Side-chain requirements of a nanobody interface with ribonuclease P protein component 2

The target is ribonuclease P protein component 2 from a Candidatus Woesearchaeota archaeon, a subunit of the enzyme that matures the 5′ ends of transfer RNAs. Its site combines a helical surface, bearing both charged and nonpolar side chains, with a neighbouring strand. The binder is a nanobody, numbered sequentially along its chain rather than by an antibody convention. All structures and binding effects described here come from computation, not from experiment.

Target sequence: MAAIKALMPSQREKKRYLAFEAIAEKEFANSIMKLVVREITKFLGELGMAKAGIMIIPTQKNNQGILRIDHKHVNEVKAALTLIKEIDNQQVIVRSLGVSGILNKAQVYTR

Starting nanobody: QVQLVESGGGLVQPGRSLRLSCAASGYPDSILFMAWYRQAPGKQRELVASITRRGRSVYADSVKGRFTISRDNGKNTVYLQMNSLKPEDTAVYYCNVEFGLYWGQGTQVTVSS

This is the structural model for those sequences.
């Protein structure tokens, strides 16, 4: 444990930025982020979301999003995203576009 | 129009206490998540404490045992009681609702002799 916490200076950030998109028949009038966060909370629970360090990062397109996540919890958030079946009364497929420890790199996936 | 009104920051000596509060208005649903984050110069904004609608709390390791988060759901207000303050607690403290969806403007907390 000390080696990982103390000796991993190449891991500059304990945070990861997960970019994703929702694919649906109709365009979204507003950002999906409020609804996405509410849906993944159903899978992780409110405490699980807080422990995962979830933070919304604004994006340009309404059907896309970036979440900042503690690095240890990225896979469970990715899994929760893929389990979302419906947003705003329409069926969706939510899929990861990419993960990066650097926000600017994650933002490239949503441009 | 969602508004977050923060209060309680200031300059204090090490070992002293401060209490922050943040009232949220204009949010059309019940607030699922309320939190305090902080940001020191040159650092990422980091979680200090969060609290769920049912009162379950998460704390950063650096503040456990010294800080207490609480909320009043009837007033949509979140509080941070900060005891035994240290120079390392110096930062701008931000109120947050809904996992980063809305942020307050921040209030400075400075702990120095």

In the starting model, the binder's CDR1 meets target K34, R38, T41 and E46, while CDR2 lies against E46, L47 and A50. CDR3 reaches target V37, M49, I54 and I56, and framework residues Y37 and W103 rest on target M55. Each variant is made from, and compared with, the best design so far, called the incumbent. Replacements always refer to the binder.

1. Y27->F and L32->I alter CDR1, where Y27 grazes target K34 and R38, and L32 lies against R38, T41 and E46. When introduced into this binder, the pair is predicted to impair binding. F27 makes no stable contact, I32 retains only E46, and binder S30 and E98 both lose their bonds to target R38. Weaker engagement of that arginine is a plausible cause, though neither replacement can be blamed alone.

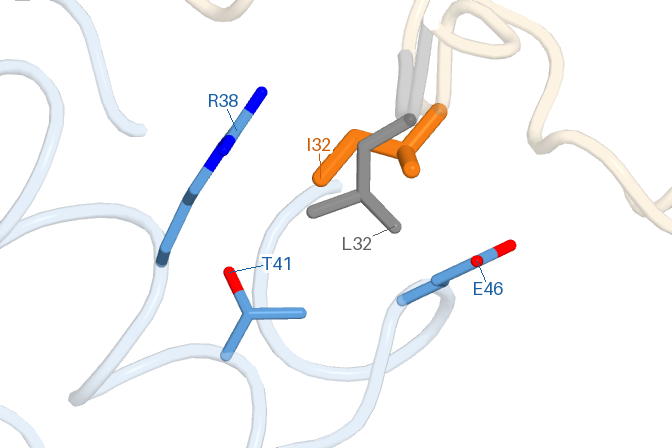
L32->I beside target R38, T41 and E46, with the old side chain gray, the new one orange and target residues blue. Dashes in these pictures mark polar contacts in a single prediction; some don't hold up in repeat predictions, and the text doesn't count them.

2. L32->D replaces the same leucine, and R53->K changes a CDR2 residue in marginal contact with target E46. Together they have an essentially neutral influence on predicted binding, so the incumbent stays. D32 forms a salt bridge with target R38, binder Y27 gains a hydrogen bond to K34, and K53 has no lasting partner. The bonds from binder S30 and E98 to R38 disappear, suggesting that one set of polar contacts is merely exchanged for another.

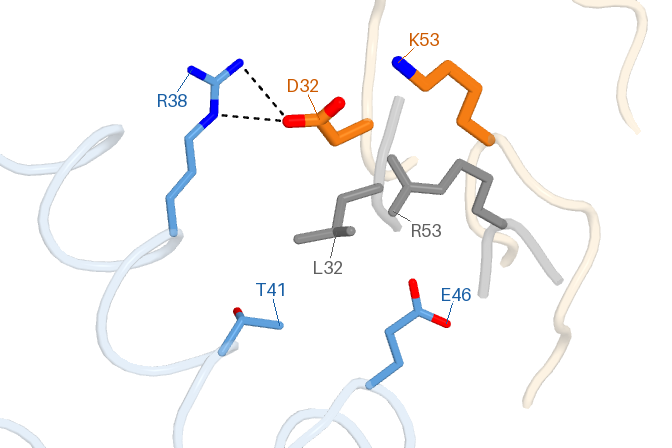
L32->D and R53->K with target R38, T41 and E46.

3. R56->V shortens a CDR2 side chain that rests against target L47. Introduce it and the model shows no appreciable shift in binding; it is not retained. Valine keeps the L47 contact, so the arginine's charge appears dispensable here.

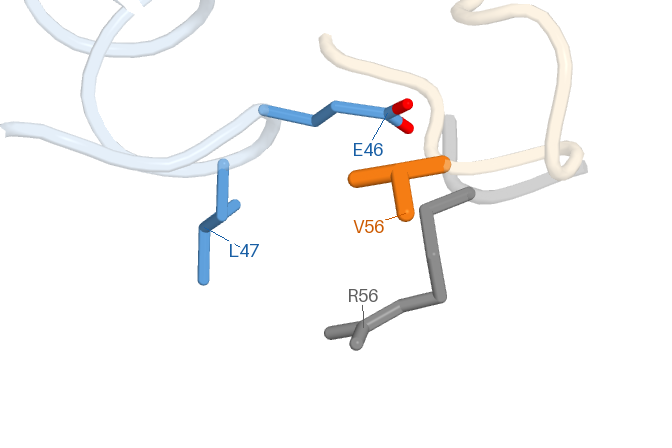
R56->V near target E46 and L47.

4. L32->P accompanies F99->L in CDR3. L32 contacts target R38, T41 and E46, while F99 sits against V37, M49 and I54 and hydrogen bonds to I56, backbone to backbone. The expected effect on affinity is strongly detrimental. The variant cannot be placed reliably on the target. Proline may distort CDR1, and leucine may cover the nonpolar patch less well than a ring, but the two effects are inseparable.

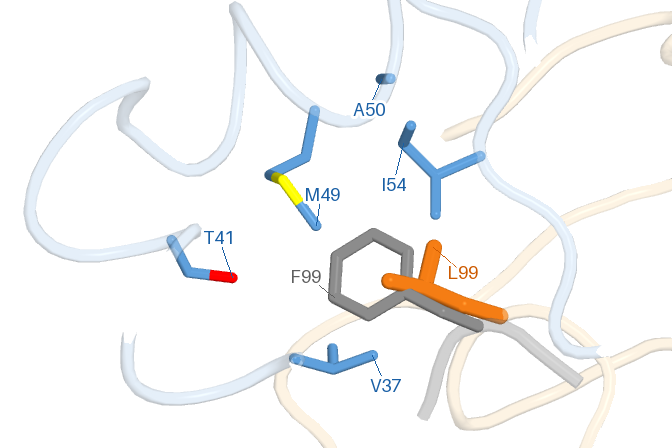
F99->L among target V37, T41, M49, A50 and I54.

5. S57->L changes a CDR2 residue without a stable target contact, and F99->V replaces the ring lying on target V37, M49 and I54. The double mutation severely compromises predicted affinity. No dependable binding geometry emerges. Since S57 contributes little directly, the smaller side chain at 99 is the likelier cause.

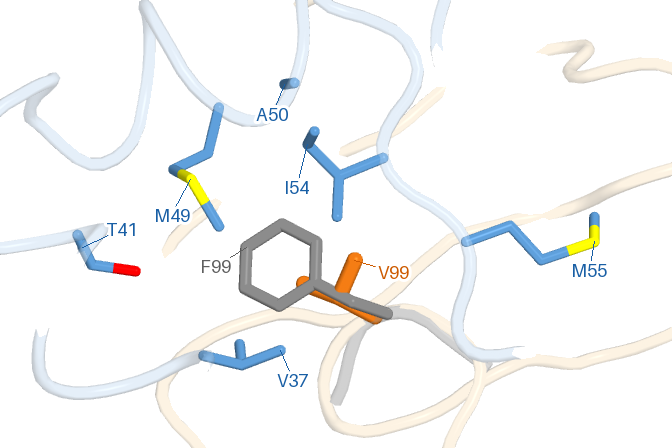
F99->V, superposed on the earlier design's pose, with target V37, T41, M49, A50, I54 and M55.

6. F99->A cuts that ring back to a methyl group, while L101->I reshapes a CDR3 residue touching target K34 and I56. Introduced together, they greatly impair modelled binding. The position of the nanobody becomes uncertain. Alanine probably leaves the nonpolar patch uncovered, although isoleucine may also contribute.

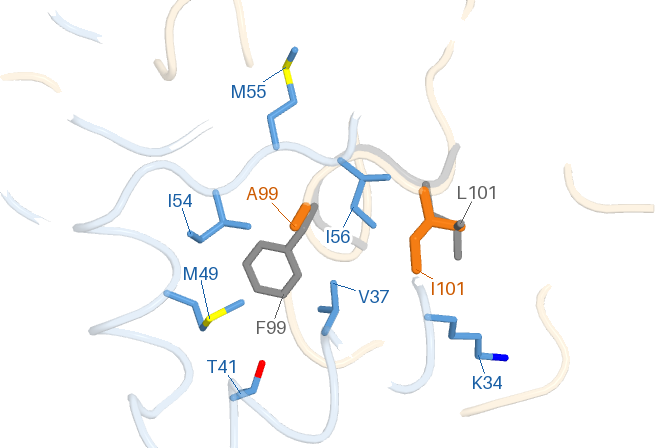
F99->A and L101->I with target K34, V37, M49, I54 and I56.

7. T52->S removes a methyl group from a CDR2 residue adjoining target E46, and F99->Y adds a hydroxyl to the ring against V37, M49 and I54. These replacements favor binding in the prediction, and both pass into a new incumbent. S52 now hydrogen bonds to target E46 as well as lying against it, while Y99 preserves the phenylalanine's contacts, including the backbone bond to I56. The added hydrogen bond offers an explanation, but the credit belongs to the pair.

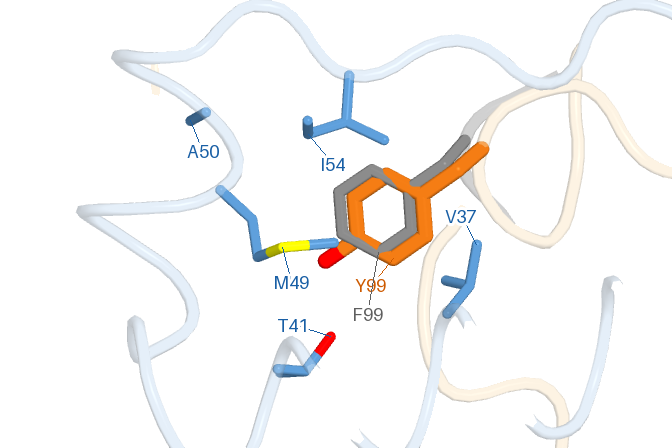
F99->Y among target V37, T41, M49, A50 and I54.

8. L32->T replaces a leucine that now contacts only target R38, and Y99->I removes the ring from V37, M49 and I54. Make both changes and the result is a steep decline in predicted binding. The model settles on no trustworthy arrangement. Isoleucine is hydrophobic but branches close to the backbone, so the result suggests that shape matters at 99, with the share of T32 unresolved.

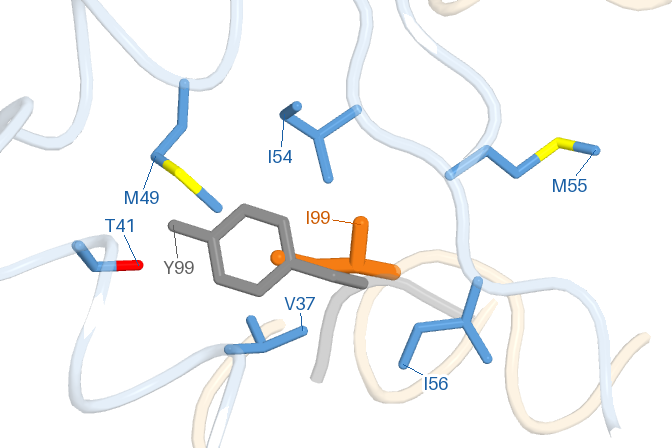
Y99->I with target V37, M49, I54 and I56.

9. S30->E alters a CDR1 residue joined to target R38 by a backbone hydrogen bond, and Y99->V shrinks the side chain on the nonpolar patch. The computed effect on affinity is highly detrimental. E30 finds no steady partner. V99 keeps target I54 and the backbone bond to I56 but loses V37 and M49, while binder F33 picks up target T41. Backbone pairing apparently cannot sustain the interface when these other contacts go.

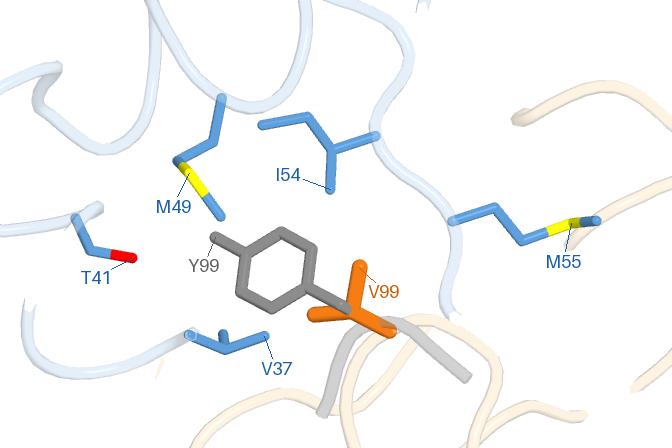
Y99->V with target V37, T41, M49, I54 and M55.

10. G100->D and L101->I change adjacent CDR3 residues: G100 brushes target I56, and L101 contacts K34 and I56. The combination sharply compromises expected affinity. No reliable complex is obtained. Glycine may permit a loop conformation that aspartate disfavors, or a charge may be unwelcome beside I56; L101->I is again a possible contributor.

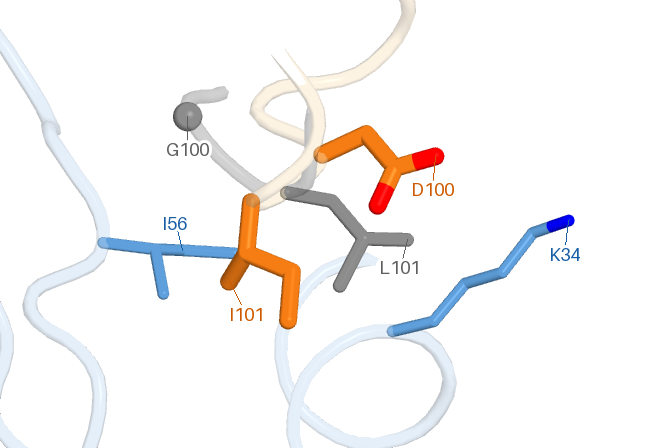
G100->D and L101->I beside target K34 and I56.

11. S52->P removes the hydroxyl bonded to target E46, and L101->F enlarges the side chain against K34 and I56. In this binder, the two are predicted to impair binding greatly. P52 still touches E46 but without the hydrogen bond. F101 adds target M33 to the leucine's contacts, yet binder D29 loses its salt bridge to K34 and S30 its bond to R38. The extra nonpolar contact seems poor compensation for these polar losses.

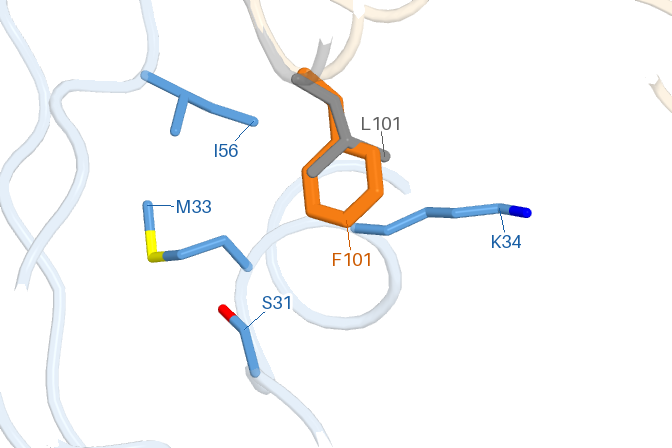
L101->F with target S31, M33, K34 and I56.

12. Y27->F, now on its own, removes the hydroxyl from a residue lightly touching target K34 and R38. This CDR1 replacement disfavors binding in the model. F27 has no persistent contact, although binder R56 gains contact with target L47 and Y99 with I56. The hydroxyl probably helps hold the ring near the two basic residues, and its removal may also account for part of the decline in variant 1.

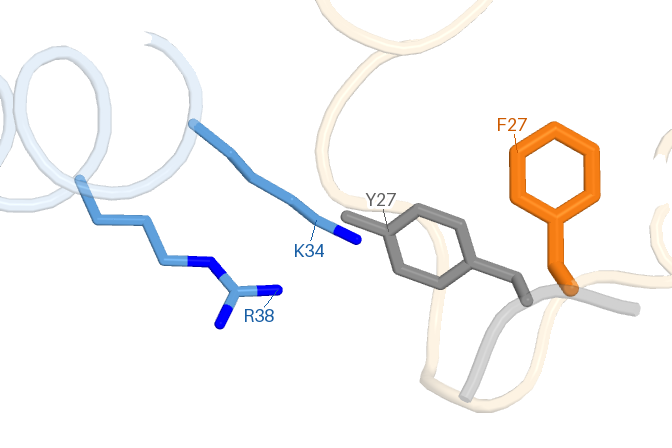
Y27->F near target K34 and R38.

13. R56->V returns in the incumbent carrying S52 and Y99, where R56 only skims target E46. Introduce it here and predicted binding improves, making this the new incumbent. V56 lies against target L47, and binder R54 gains packing and a backbone hydrogen bond with E46, while framework R45 loses its bond to target R68. The shorter side chain may let CDR2 settle closer to the target. Comparison with variant 3 shows that a replacement's value can depend on the rest of the binder.

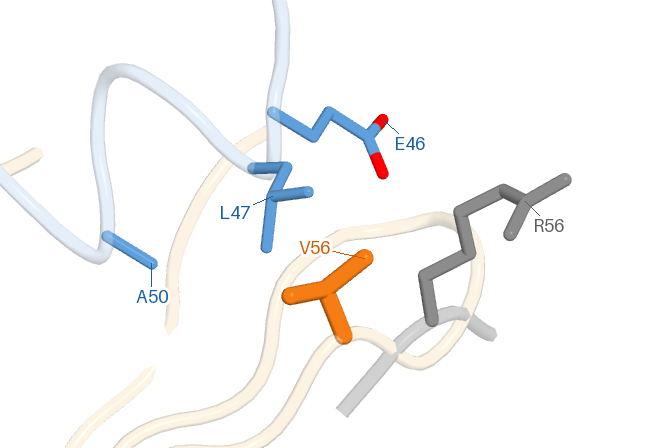
R56->V with target E46, L47 and A50.

14. S30->W places a large ring at the residue that shares a backbone hydrogen bond with target R38, and R53->E reverses a charge at the fringe of E46. The expected effect on affinity is beneficial, and both are carried forward. The nanobody shifts: W30 lies along target K34, L35 and R38 with a backbone hydrogen bond to K34, and E53 forms a salt bridge with R38. Binder L32 gains K34 and V37, Y27 trades its K34 packing and R38 hydrogen bond for a hydrogen bond to K34, and R54 loses its backbone bond to E46. Broader helix coverage and complementary charge could both contribute.

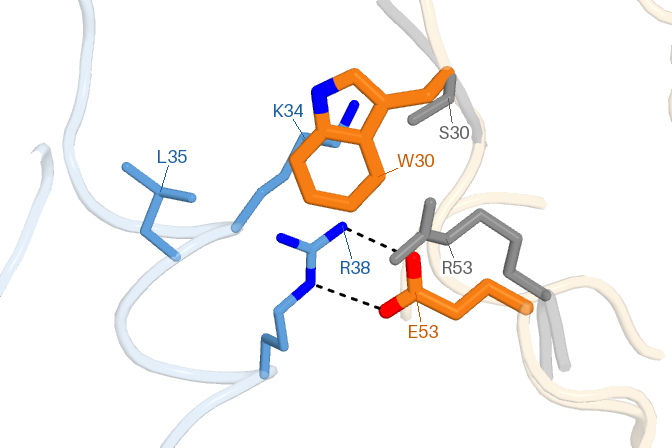
S30->W and R53->E with target K34, L35 and R38, the old binder superposed on the new pose.

15. S52->K replaces the serine bonded to target E46, and L101->D replaces a leucine now resting on I56 and P58. The double mutation heavily compromises modelled affinity. No credible placement is found. Although lysine complements E46 in charge, it may be too long for this position, and aspartate would bring a charge against nonpolar side chains.

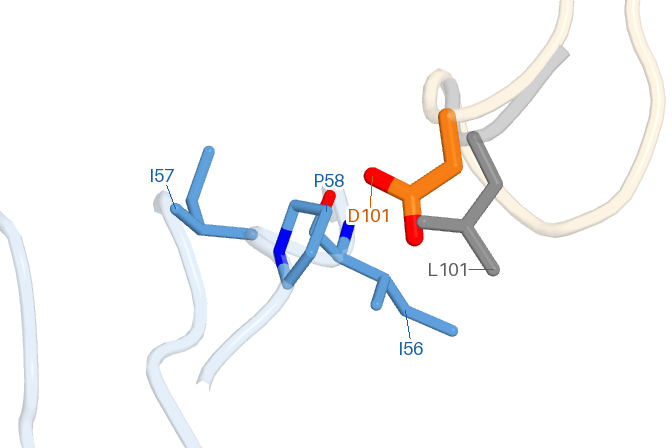
L101->D, superposed on the earlier design's pose, with target I56, I57 and P58.

16. Y99->V removes the ring contacting target V37, M49, I54 and I56, while G100->I adds bulk where glycine just reaches M55. Together they are predicted to impair binding severely. The binding geometry is left undefined. Lost packing at 99 and a stiffer backbone at 100 are both plausible causes.

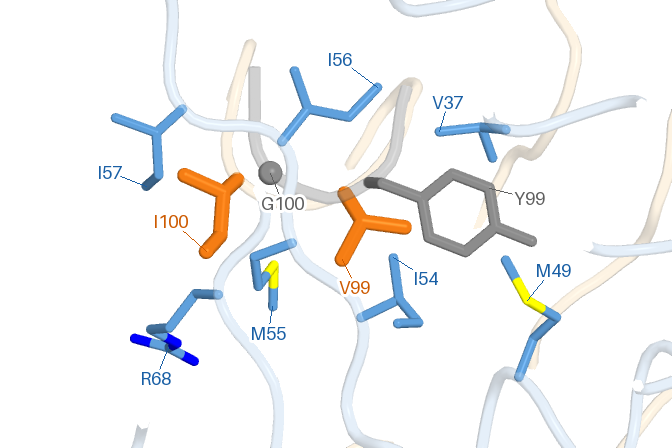
Y99->V and G100->I, superposed on the earlier design's pose, with target V37, M49, I54, M55 and I56.

The best design is variant 14, which carries S30->W, T52->S, R53->E, R56->V and F99->Y. Its interface is modelled with confidence, and its predicted binding is far better than that of the starting nanobody.

Final nanobody: QVQLVESGGGLVQPGRSLRLSCAASGYPDWILFMAWYRQAPGKQRELVASISERGVSVYADSVKGRFTISRDNGKNTVYLQMNSLKPEDTAVYYCNVEYGLYWGQGTQVTVSS

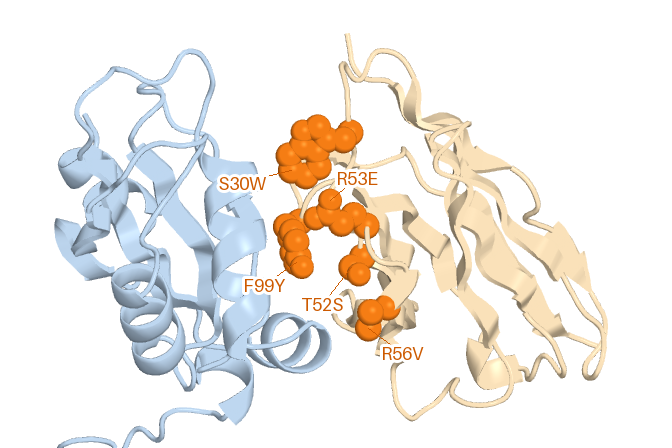
The final complex, with the target pale blue, the binder pale orange and side chains that differ from the start as orange spheres.

Against this target, the predictions favor an aromatic residue at binder position 99, covering target V37, M49 and I54 while its backbone pairs with I56. Every variant with an aliphatic residue there fares far worse, though each carries a second replacement. They also favor keeping G100 and L101, the latter against target I56 and P58, with framework Y37 and W103 on target M55.

The basic helical face is best served by packing combined with polar and acidic partners. In the final model, binder W30 and L32 lie along it, Y27 hydrogen bonds to target K34, D29 and E98 form salt bridges with K34, and E53 pairs with R38. Around target E46, the preferred CDR2 has a small hydroxyl side chain at 52, arginine at 54 for a salt bridge, and compact valines at 56 and 58, the latter also reaching L47. The predictions argue against removing the Y27 hydroxyl and, on the evidence of paired replacements, against losing the ring at 99, adding a side chain at 100, introducing proline at 32 or 52, or placing charge at 101.